# Editing a minibinder against a cAMP-binding domain

The starting design is a 65-residue minibinder with four helices. It sits against a mostly helical surface of its target, a Bacteroidota cAMP-binding domain of the kind found in CRP and the regulatory subunits of cAMP-dependent protein kinases.

Target: MQKDLLHHIGKFIPLNEAEQQLLVDRIRYEKIPKKGFLLQAGKVCSGRFFVISGCLRQYVMKENESEQIIQFGLPGWWICDHRSLENGEPSEYYVQATEVSEVAIIDAGVQEELFSKIPLLERYFRLIFQRAYDASLTRISLEYCISGEERYHQFAKNFPDFVQKIPQYMLASFLGLTPEFISIIRAKKKR

Starting design: MGIEKQLEKLMKEDPRAKELYEEILKATEEGDDEKLKELMKEFAREAGPLAITVNYYLVYKKKNN

Predicted complex (target, then binder):
């Protein structure tokens, strides 16, 4: 568990032994049951969540009370509502485990100590968030260029374990499709 | 498209990501779906959410070449 996050950080910044030990001592680890929440709308986001194993989803409730998936968190990924965390403001998001998950957590209350004692840690977060932001903008652009059916087939082809493990309505929400449309697509494929 | 520049930067900074991406391109050309799923899993762990973007980019690239 601790080795996964330290290894990930170490790819971007150097960490000496004292800095590694400080991270071990300050980072909290949790096992989240299926459907367990790390963040619920109306609450302040308590920290930064690194997925060690399992899967997280980040979603909003629409006006019609349906769920809209914004992103998933797979092993090696970070999930956080940064506005809520940094400003101490209530979040509009839910962050929930879609299966039993293990996460490393940098709590809001300890992050300033970590940044003070490991100054390059701010550089680490800047680099990974910049990559994620740029990737997300490009993904949105590509979604205008490829059909929902093409996105489904490609996702099912290259991430089959993920597609198989999550409920169909969650996959539909993430892809911007309906469960009925996915059922139609799957029926065509079986023929 | 900006994805090519993003990949160039990643590959310059992360040799493992470069190796994985090159193998993904080769497996895509060969139609080796079993190898592709393992490579994409490793790439997702290595490159983070960019892996989703790359997944879609492979469709776009094929359609436009």

The binder's fourth helix supplies much of the interface, resting Ile52 against target Trp77, Arg139, Phe155 and Phe159, and Tyr56 against a neighbouring patch around target Leu142. The third helix covers target Lys157 to Pro160, while the first reaches target Arg131, Asp134 and Thr138. Every structure and binding outcome here is computed, not measured.

Each mutant carries edits to the baseline, meaning the best binder so far.

## Asn55 to His and Lys63 to Trp

Problem: Is the mutant with Asn55 to His and Lys63 to Trp predicted to bind worse than the baseline?

Solution: Yes, far worse. In the baseline's fourth helix, Asn55 hydrogen-bonds to target Gln154 and Asn158, and Lys63 forms a salt bridge with target Glu150. The mutant has no reliable placement, perhaps because histidine changes the bonding geometry and tryptophan removes the charge.

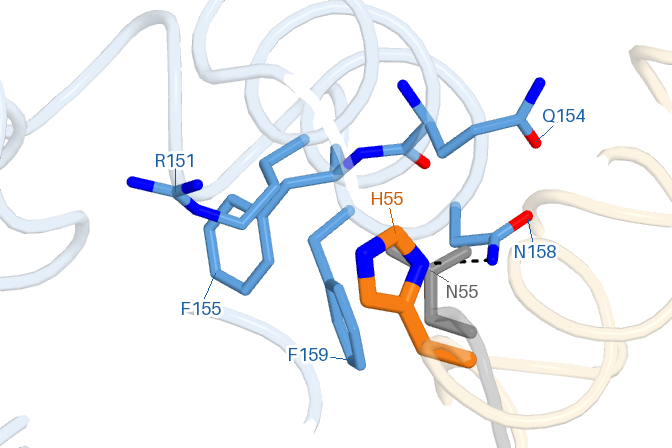
Asn55 to His near target Gln154, Asn158 and Phe159, with the old side chain gray, the new one orange and target residues blue. These views use one predicted model apiece and draw its polar contacts as dashes; the text follows the consensus of the predictions, so the two can differ.

## Thr53 to Ser and Val59 to Lys

Problem: How would you characterise the impact of Thr53 to Ser and Val59 to Lys on the modelled bound state?

Solution: It is predicted to be stabilised, and this mutant becomes the baseline. On the fourth helix, Ser53 keeps threonine's hydrogen bond to the backbone of target Ala135 but stops leaning on Arg139. Lys59 meets target Ile146, Glu150 and Gln154, as valine does. Its positive charge may suit Glu150, though no salt bridge appears and neither edit can be credited alone.

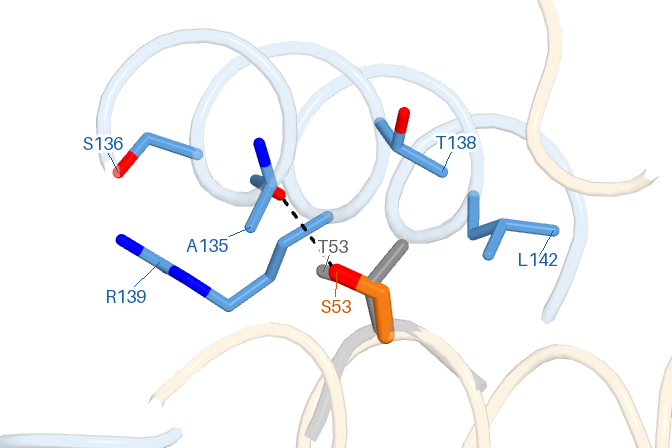
Thr53 to Ser beside target Ala135, Thr138 and Arg139.

## Ile3 to Leu and Lys41 to Glu

Problem: Is it true that Ile3 to Leu and Lys41 to Glu would leave predicted binding unaffected?

Solution: No, it is expected to drop sharply. The baseline's first-helix Ile3 touches target Thr138, and its third-helix Lys41 pairs with target Asp161. No dependable complex emerges for the mutant. Glutamate would put two negative charges together, a plausible cause, although leucine's different branching could also matter.

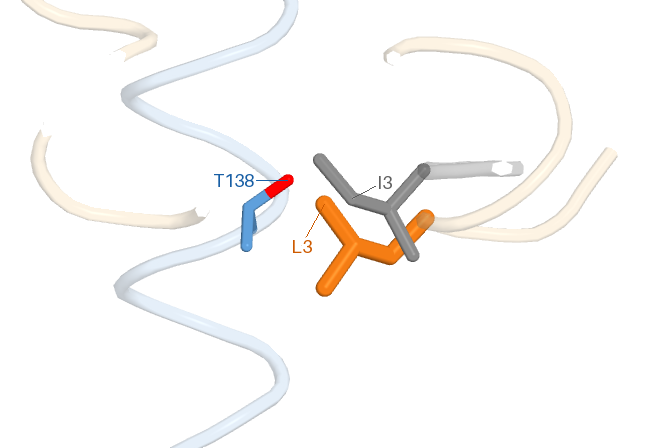
Ile3 to Leu beside target Thr138.

## Gly48 to Trp and Ile52 to Phe

Problem: What, is the predicted binding consequence of Gly48 to Trp and Ile52 to Phe?

Solution: Decline, and a large one. Binder Gly48, in the loop before the fourth helix, grazes target Trp77, while binder Ile52 nestles among target Trp77, Arg139 and Phe155. The mutant's position is uncertain, and the added rings may overfill this region.

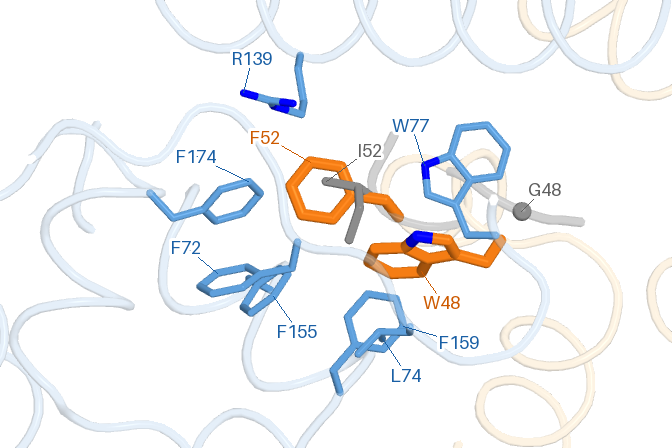
Ile52 to Phe and Gly48 to Trp near target Trp77, Phe155 and Phe159.

## Ser53 to Val and Tyr60 to Ile

Problem: With Ser53 to Val and Tyr60 to Ile, does predicted binding drop?

Solution: Yes, steeply, and no trustworthy pose remains. Valine lacks the hydroxyl that binder Ser53 offers the backbone of target Ala135. Further along the helix, isoleucine may fail to reach target Leu142 and Cys145 as Tyr60 does.

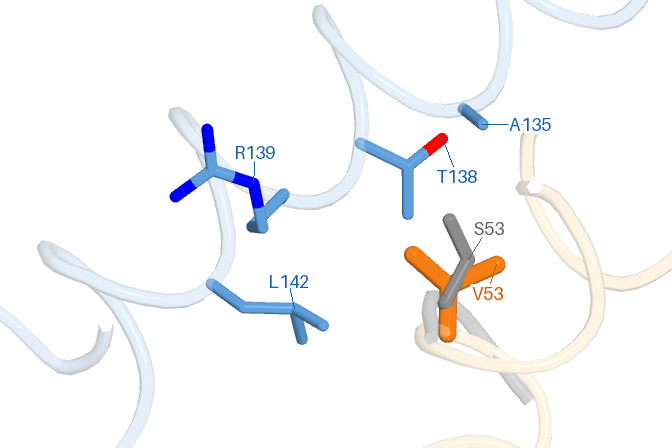
Ser53 to Val beside target Ala135, Thr138 and Arg139.

## Thr28 to Val and Ala51 to Leu

Problem: Is the mutant with Thr28 to Val and Ala51 to Leu expected to bind worse than the baseline?

Solution: Yes, much worse. Binder Thr28, on the second helix, has no consistent target partner, and fourth-helix Ala51 only brushes target Phe159. These contacts do not explain why the mutant cannot be placed reliably, though leucine might crowd its neighbours.

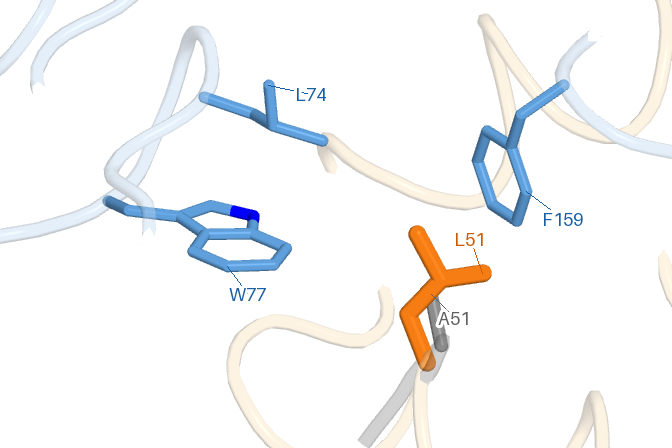
Ala51 to Leu, overlaid on the baseline pose, near target Leu74, Trp77 and Phe159.

## Asp14 to Glu and Met40 to Val

Problem: How do Asp14 to Glu and Met40 to Val affect the modelled bound state?

Solution: It is predicted to be greatly destabilised. In the baseline, loop residue Asp14 skims target Lys11, and third-helix Met40 lies against target Asn158 and Phe159. The mutant has no clear pose. Valine is shorter than methionine and less suited to helices, which may contribute.

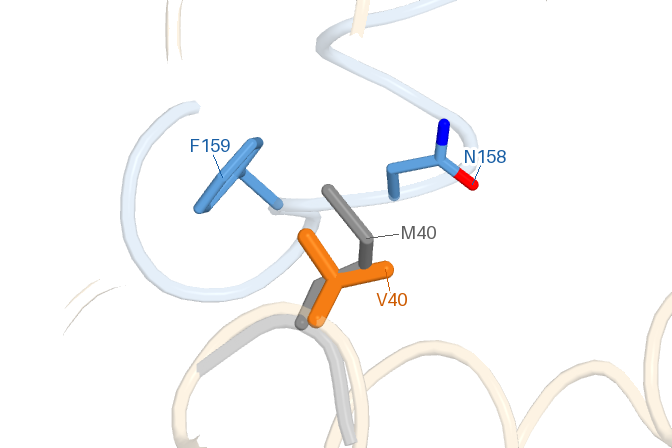
Met40 to Val, overlaid on the baseline pose, beside target Asn158 and Phe159.

## Gln6 to Asn and Arg45 to Gln

Problem: Would Gln6 to Asn and Arg45 to Gln leave predicted binding unaffected?

Solution: No, it would fall a long way. First-helix Gln6 rests on target Asp134 and hydrogen-bonds to Thr138, while third-helix Arg45 lightly meets the target's Ile52, Pro75 and Gly76. Shorter side chains may lose that reach, but the mutant's placement is too doubtful to tell.

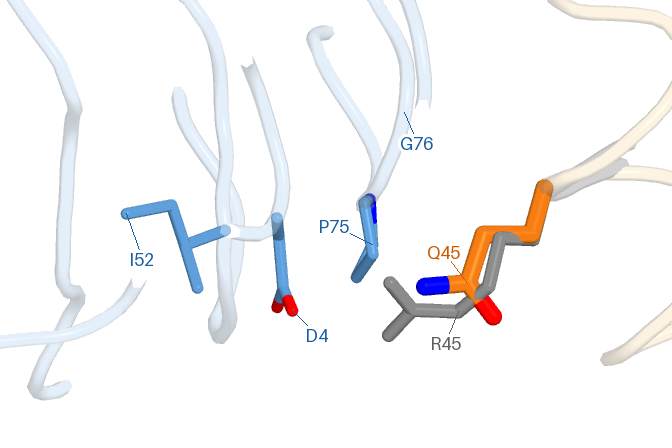
Arg45 to Gln near target Asp4, Ile52, Pro75 and Gly76.

## Met40 to Phe and Pro49 to Glu

Problem: Which word describes the predicted binding consequence of Met40 to Phe and Pro49 to Glu?

Solution: Decline, by a wide margin. Binder Phe40 retains methionine's partners, target Asn158 and Phe159. At the start of the fourth helix, Glu49 keeps proline's contact with target Trp77, adding a hydrogen bond to Ser136 and a salt bridge to Arg139. However, binder Glu13 loses its bridge to target Arg131, and binder Leu36 leaves target Lys157 and Asn158. The local gains may come at the expense of the overall fit.

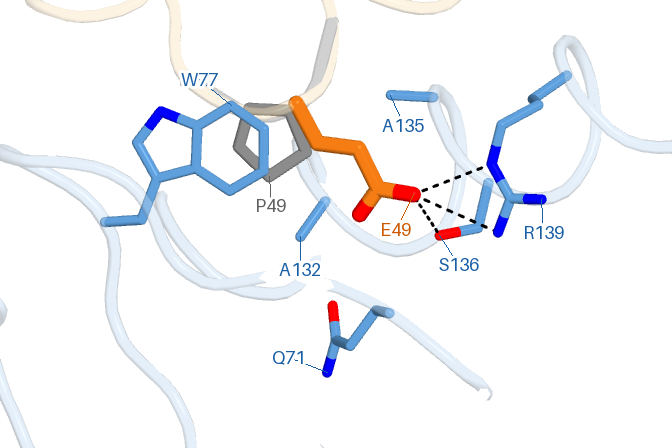
Pro49 to Glu near target Trp77, Ser136 and Arg139.

## Gln6 to Arg and Lys63 to Leu

Problem: Judge Gln6 to Arg with Lys63 to Leu: does predicted binding drop?

Solution: Yes, heavily, with no convincing complex. Leucine cannot reproduce binder Lys63's salt bridge to target Glu150 or its hydrogen bond to the Cys145 backbone. Arginine could complement target Asp134, but may fit poorly where binder Gln6 meets target Thr138.

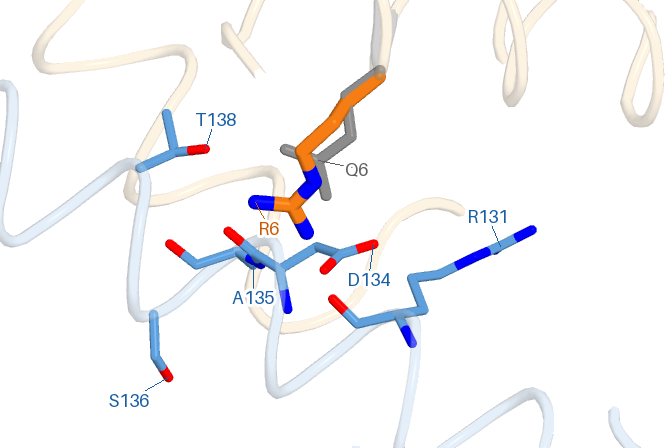
Gln6 to Arg, overlaid on the baseline pose, near target Arg131, Asp134 and Thr138.

## Asn55 to Leu and Lys59 to Trp

Problem: Do Asn55 to Leu and Lys59 to Trp make predicted binding worse than the baseline's?

Solution: Yes, far worse, and the pose is unresolved. Leucine resembles binder Asn55 in size, but its side chain cannot hydrogen-bond to target Asn158. Tryptophan may be too bulky where binder Lys59 lies among target Ile146, Glu150 and Gln154.

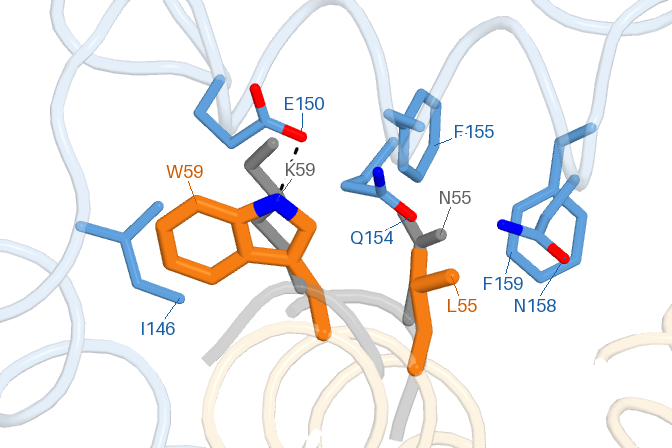
Asn55 to Leu and Lys59 to Trp near target Glu150, Gln154 and Asn158.

## Lys37 to His and Leu50 to Val

Problem: What impact do Lys37 to His and Leu50 to Val have on the modelled bound state?

Solution: It is predicted to be strongly destabilised. Third-helix His37 keeps lysine's contact with target Pro160 and gains a hydrogen bond to Asp161. Fourth-helix Val50, however, hardly reaches target Ala135, against which leucine rests. Lost nonpolar packing may outweigh the new bond, though the edits are not tested separately.

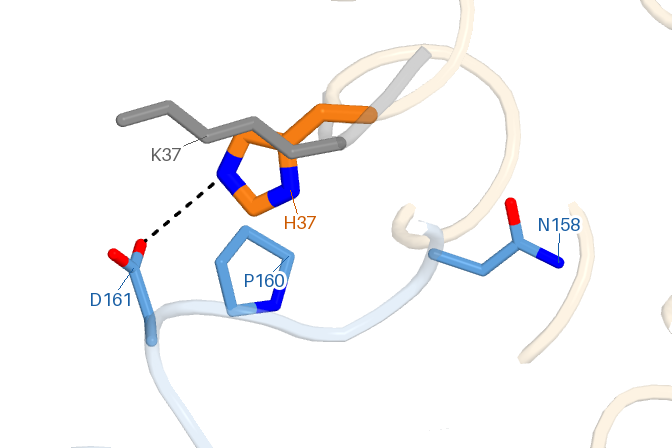
Lys37 to His beside target Asn158, Pro160 and Asp161.

## Glu46 to Arg and Gly48 to Met

Problem: Is it true that Glu46 to Arg and Gly48 to Met would leave predicted binding unchanged?

Solution: No, it would drop markedly. Third-helix Glu46 forms a salt bridge and a backbone hydrogen bond with target Lys11. The mutant lacks a credible pose, possibly because arginine repels that lysine or methionine crowds target Trp77.

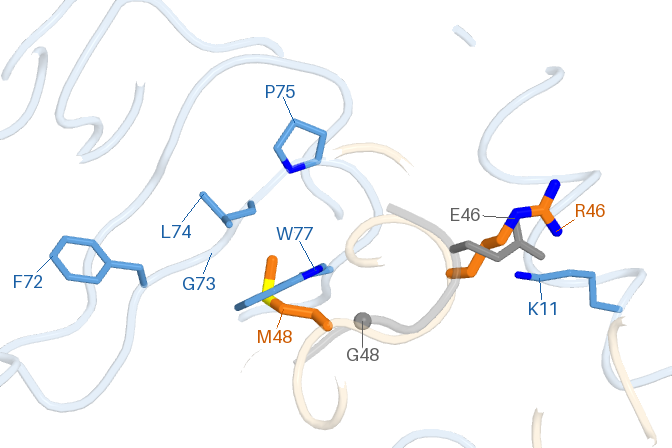
Gly48 to Met and Glu46 to Arg, overlaid on the baseline pose, near target Lys11 and Trp77.

## Ser53 to Ala and Lys63 to Asn

Problem: What is the predicted binding consequence of Ser53 to Ala and Lys63 to Asn?

Solution: Decline. Binder Ala53 touches target Thr138 and Arg139 but loses the hydrogen bond to Ala135. Binder Asn63 hydrogen-bonds to target Glu150, giving up the salt bridge and the bond to Cys145. Binder Lys59 also leaves target Ile146. New packing elsewhere, including binder Ile52 against target Phe159, apparently fails to compensate.

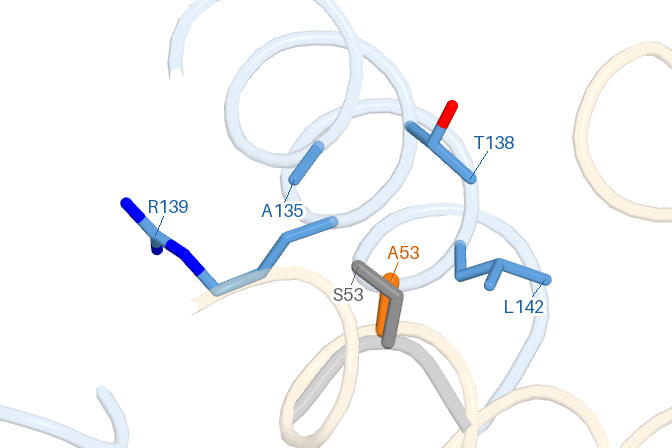
Ser53 to Ala beside target Ala135, Thr138 and Arg139.

## Ala47 to Asp and Lys63 to Ile

Problem: Judge Ala47 to Asp with Lys63 to Ile: does predicted binding drop?

Solution: Yes, sharply, leaving no reliable arrangement. Isoleucine lacks the amine that links binder Lys63 to target Glu150 and Cys145. Ala47, ending the third helix, makes no regular target contact, so any harm from aspartate may be indirect.

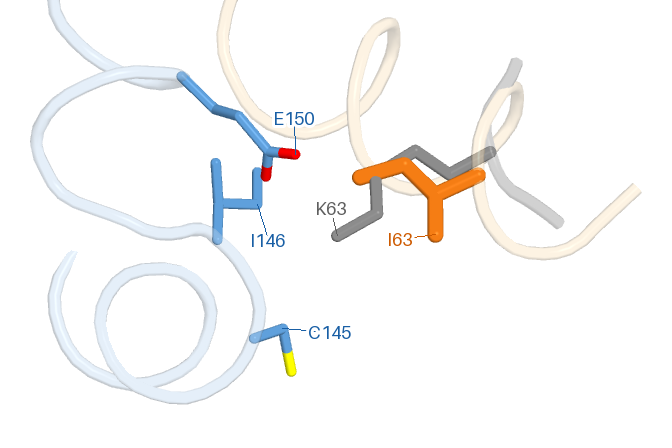
Lys63 to Ile beside target Cys145, Ile146 and Glu150.

## Gly2 to Leu and Thr28 to Asp

Problem: Is the mutant with Gly2 to Leu and Thr28 to Asp predicted to bind worse than the baseline?

Solution: No, it is predicted to bind better, and it becomes the baseline. Neither original residue steadily engages the target. Now second-helix Asp28 forms a salt bridge with target Lys157, and first-helix Leu2 grazes target Thr138. Binder Tyr57 also gains contact with target Leu142, although binder Leu36 leaves target Lys157 and binder Lys62 brings a like charge near it. The bridge is an attractive explanation, but leucine may also help by steadying its helix.

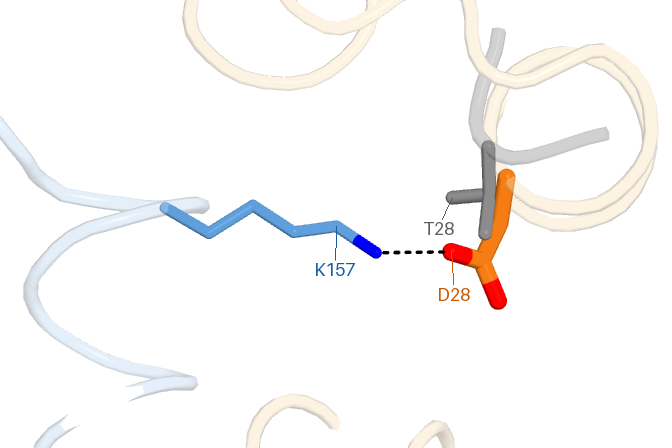
Thr28 to Asp beside target Lys157.

## Ala44 to Leu and Pro49 to Arg

Problem: How would you characterise the impact of Ala44 to Leu and Pro49 to Arg on the modelled bound state?

Solution: It is predicted to be severely destabilised. Both original residues meet target Trp77, Ala44 through a backbone hydrogen bond and Pro49 through packing. The mutant has no well-defined pose, and its larger side chains may disturb this turn between the third and fourth helices.

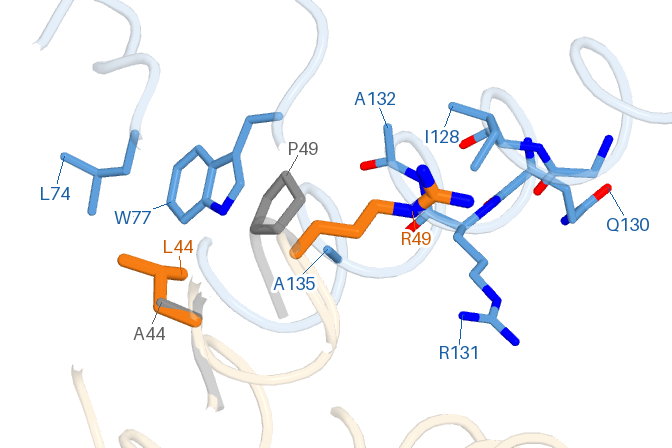
Pro49 to Arg and Ala44 to Leu, overlaid on the baseline pose, near target Trp77, Arg131 and Ala135.

## Gln6 to Lys and Asp28 to Trp

Problem: Would Gln6 to Lys and Asp28 to Trp leave predicted binding unaffected?

Solution: No, it would fall greatly, and the complex becomes uncertain. Tryptophan removes the charge that pairs binder Asp28 with target Lys157, a plausible cost. Lysine might seem to suit target Asp134, which binder Gln6 touches, but it does not rescue the mutant.

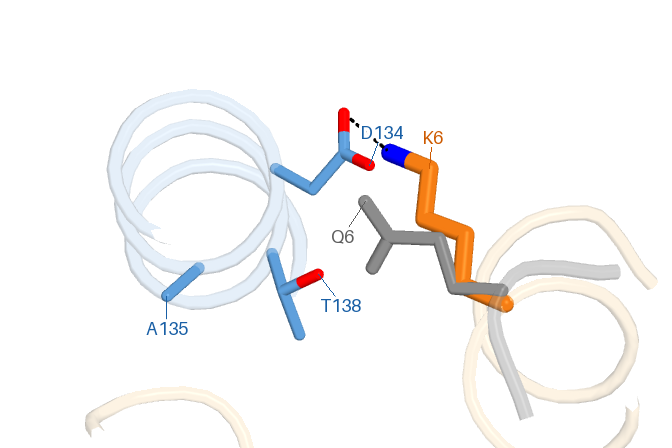
Gln6 to Lys near target Asp134, Ala135 and Thr138.

## The final design

The best design carries Gly2 to Leu, Thr28 to Asp, Thr53 to Ser and Val59 to Lys. It is predicted to bind far better than the start, with a confidently modelled interface.

Final design: MLIEKQLEKLMKEDPRAKELYEEILKADEEGDDEKLKELMKEFAREAGPLAISVNYYLKYKKKNN

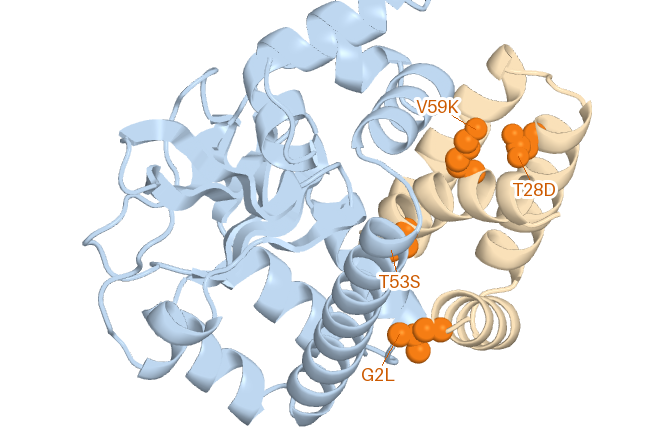
The whole final complex, with the target pale blue, the binder pale orange and side chains that differ from the start as orange spheres.

## What this target wants from a binder

Because the edits come in pairs, preferences at single positions are inferences. The predictions favor a nonpolar core on the binder's fourth helix: Pro49 and Ile52 against target Trp77, and Tyr56, Tyr57 and Tyr60 around target Leu142. Third-helix Met40 extends it to target Phe159. Within this face, they favor a small hydroxyl at binder position 53 for the backbone of target Ala135, and an amide at 55 for target Asn158.

Around the edge, they favor complementary charges. Acidic binder residues at 13, 28 and 46 face target Arg131, Lys157 and Lys11 respectively, while binder lysines sit at 41, by target Asp161, and at 59 and 63, by target Glu150.

The predictions argue against removing or reversing those charges, shortening binder Met40 or Leu50, and adding bulk at binder positions 44, 48, 49, 51 and 52 near target Trp77. They also suggest that an extra hydrogen bond or salt bridge is worth pursuing only when the wider fit is preserved.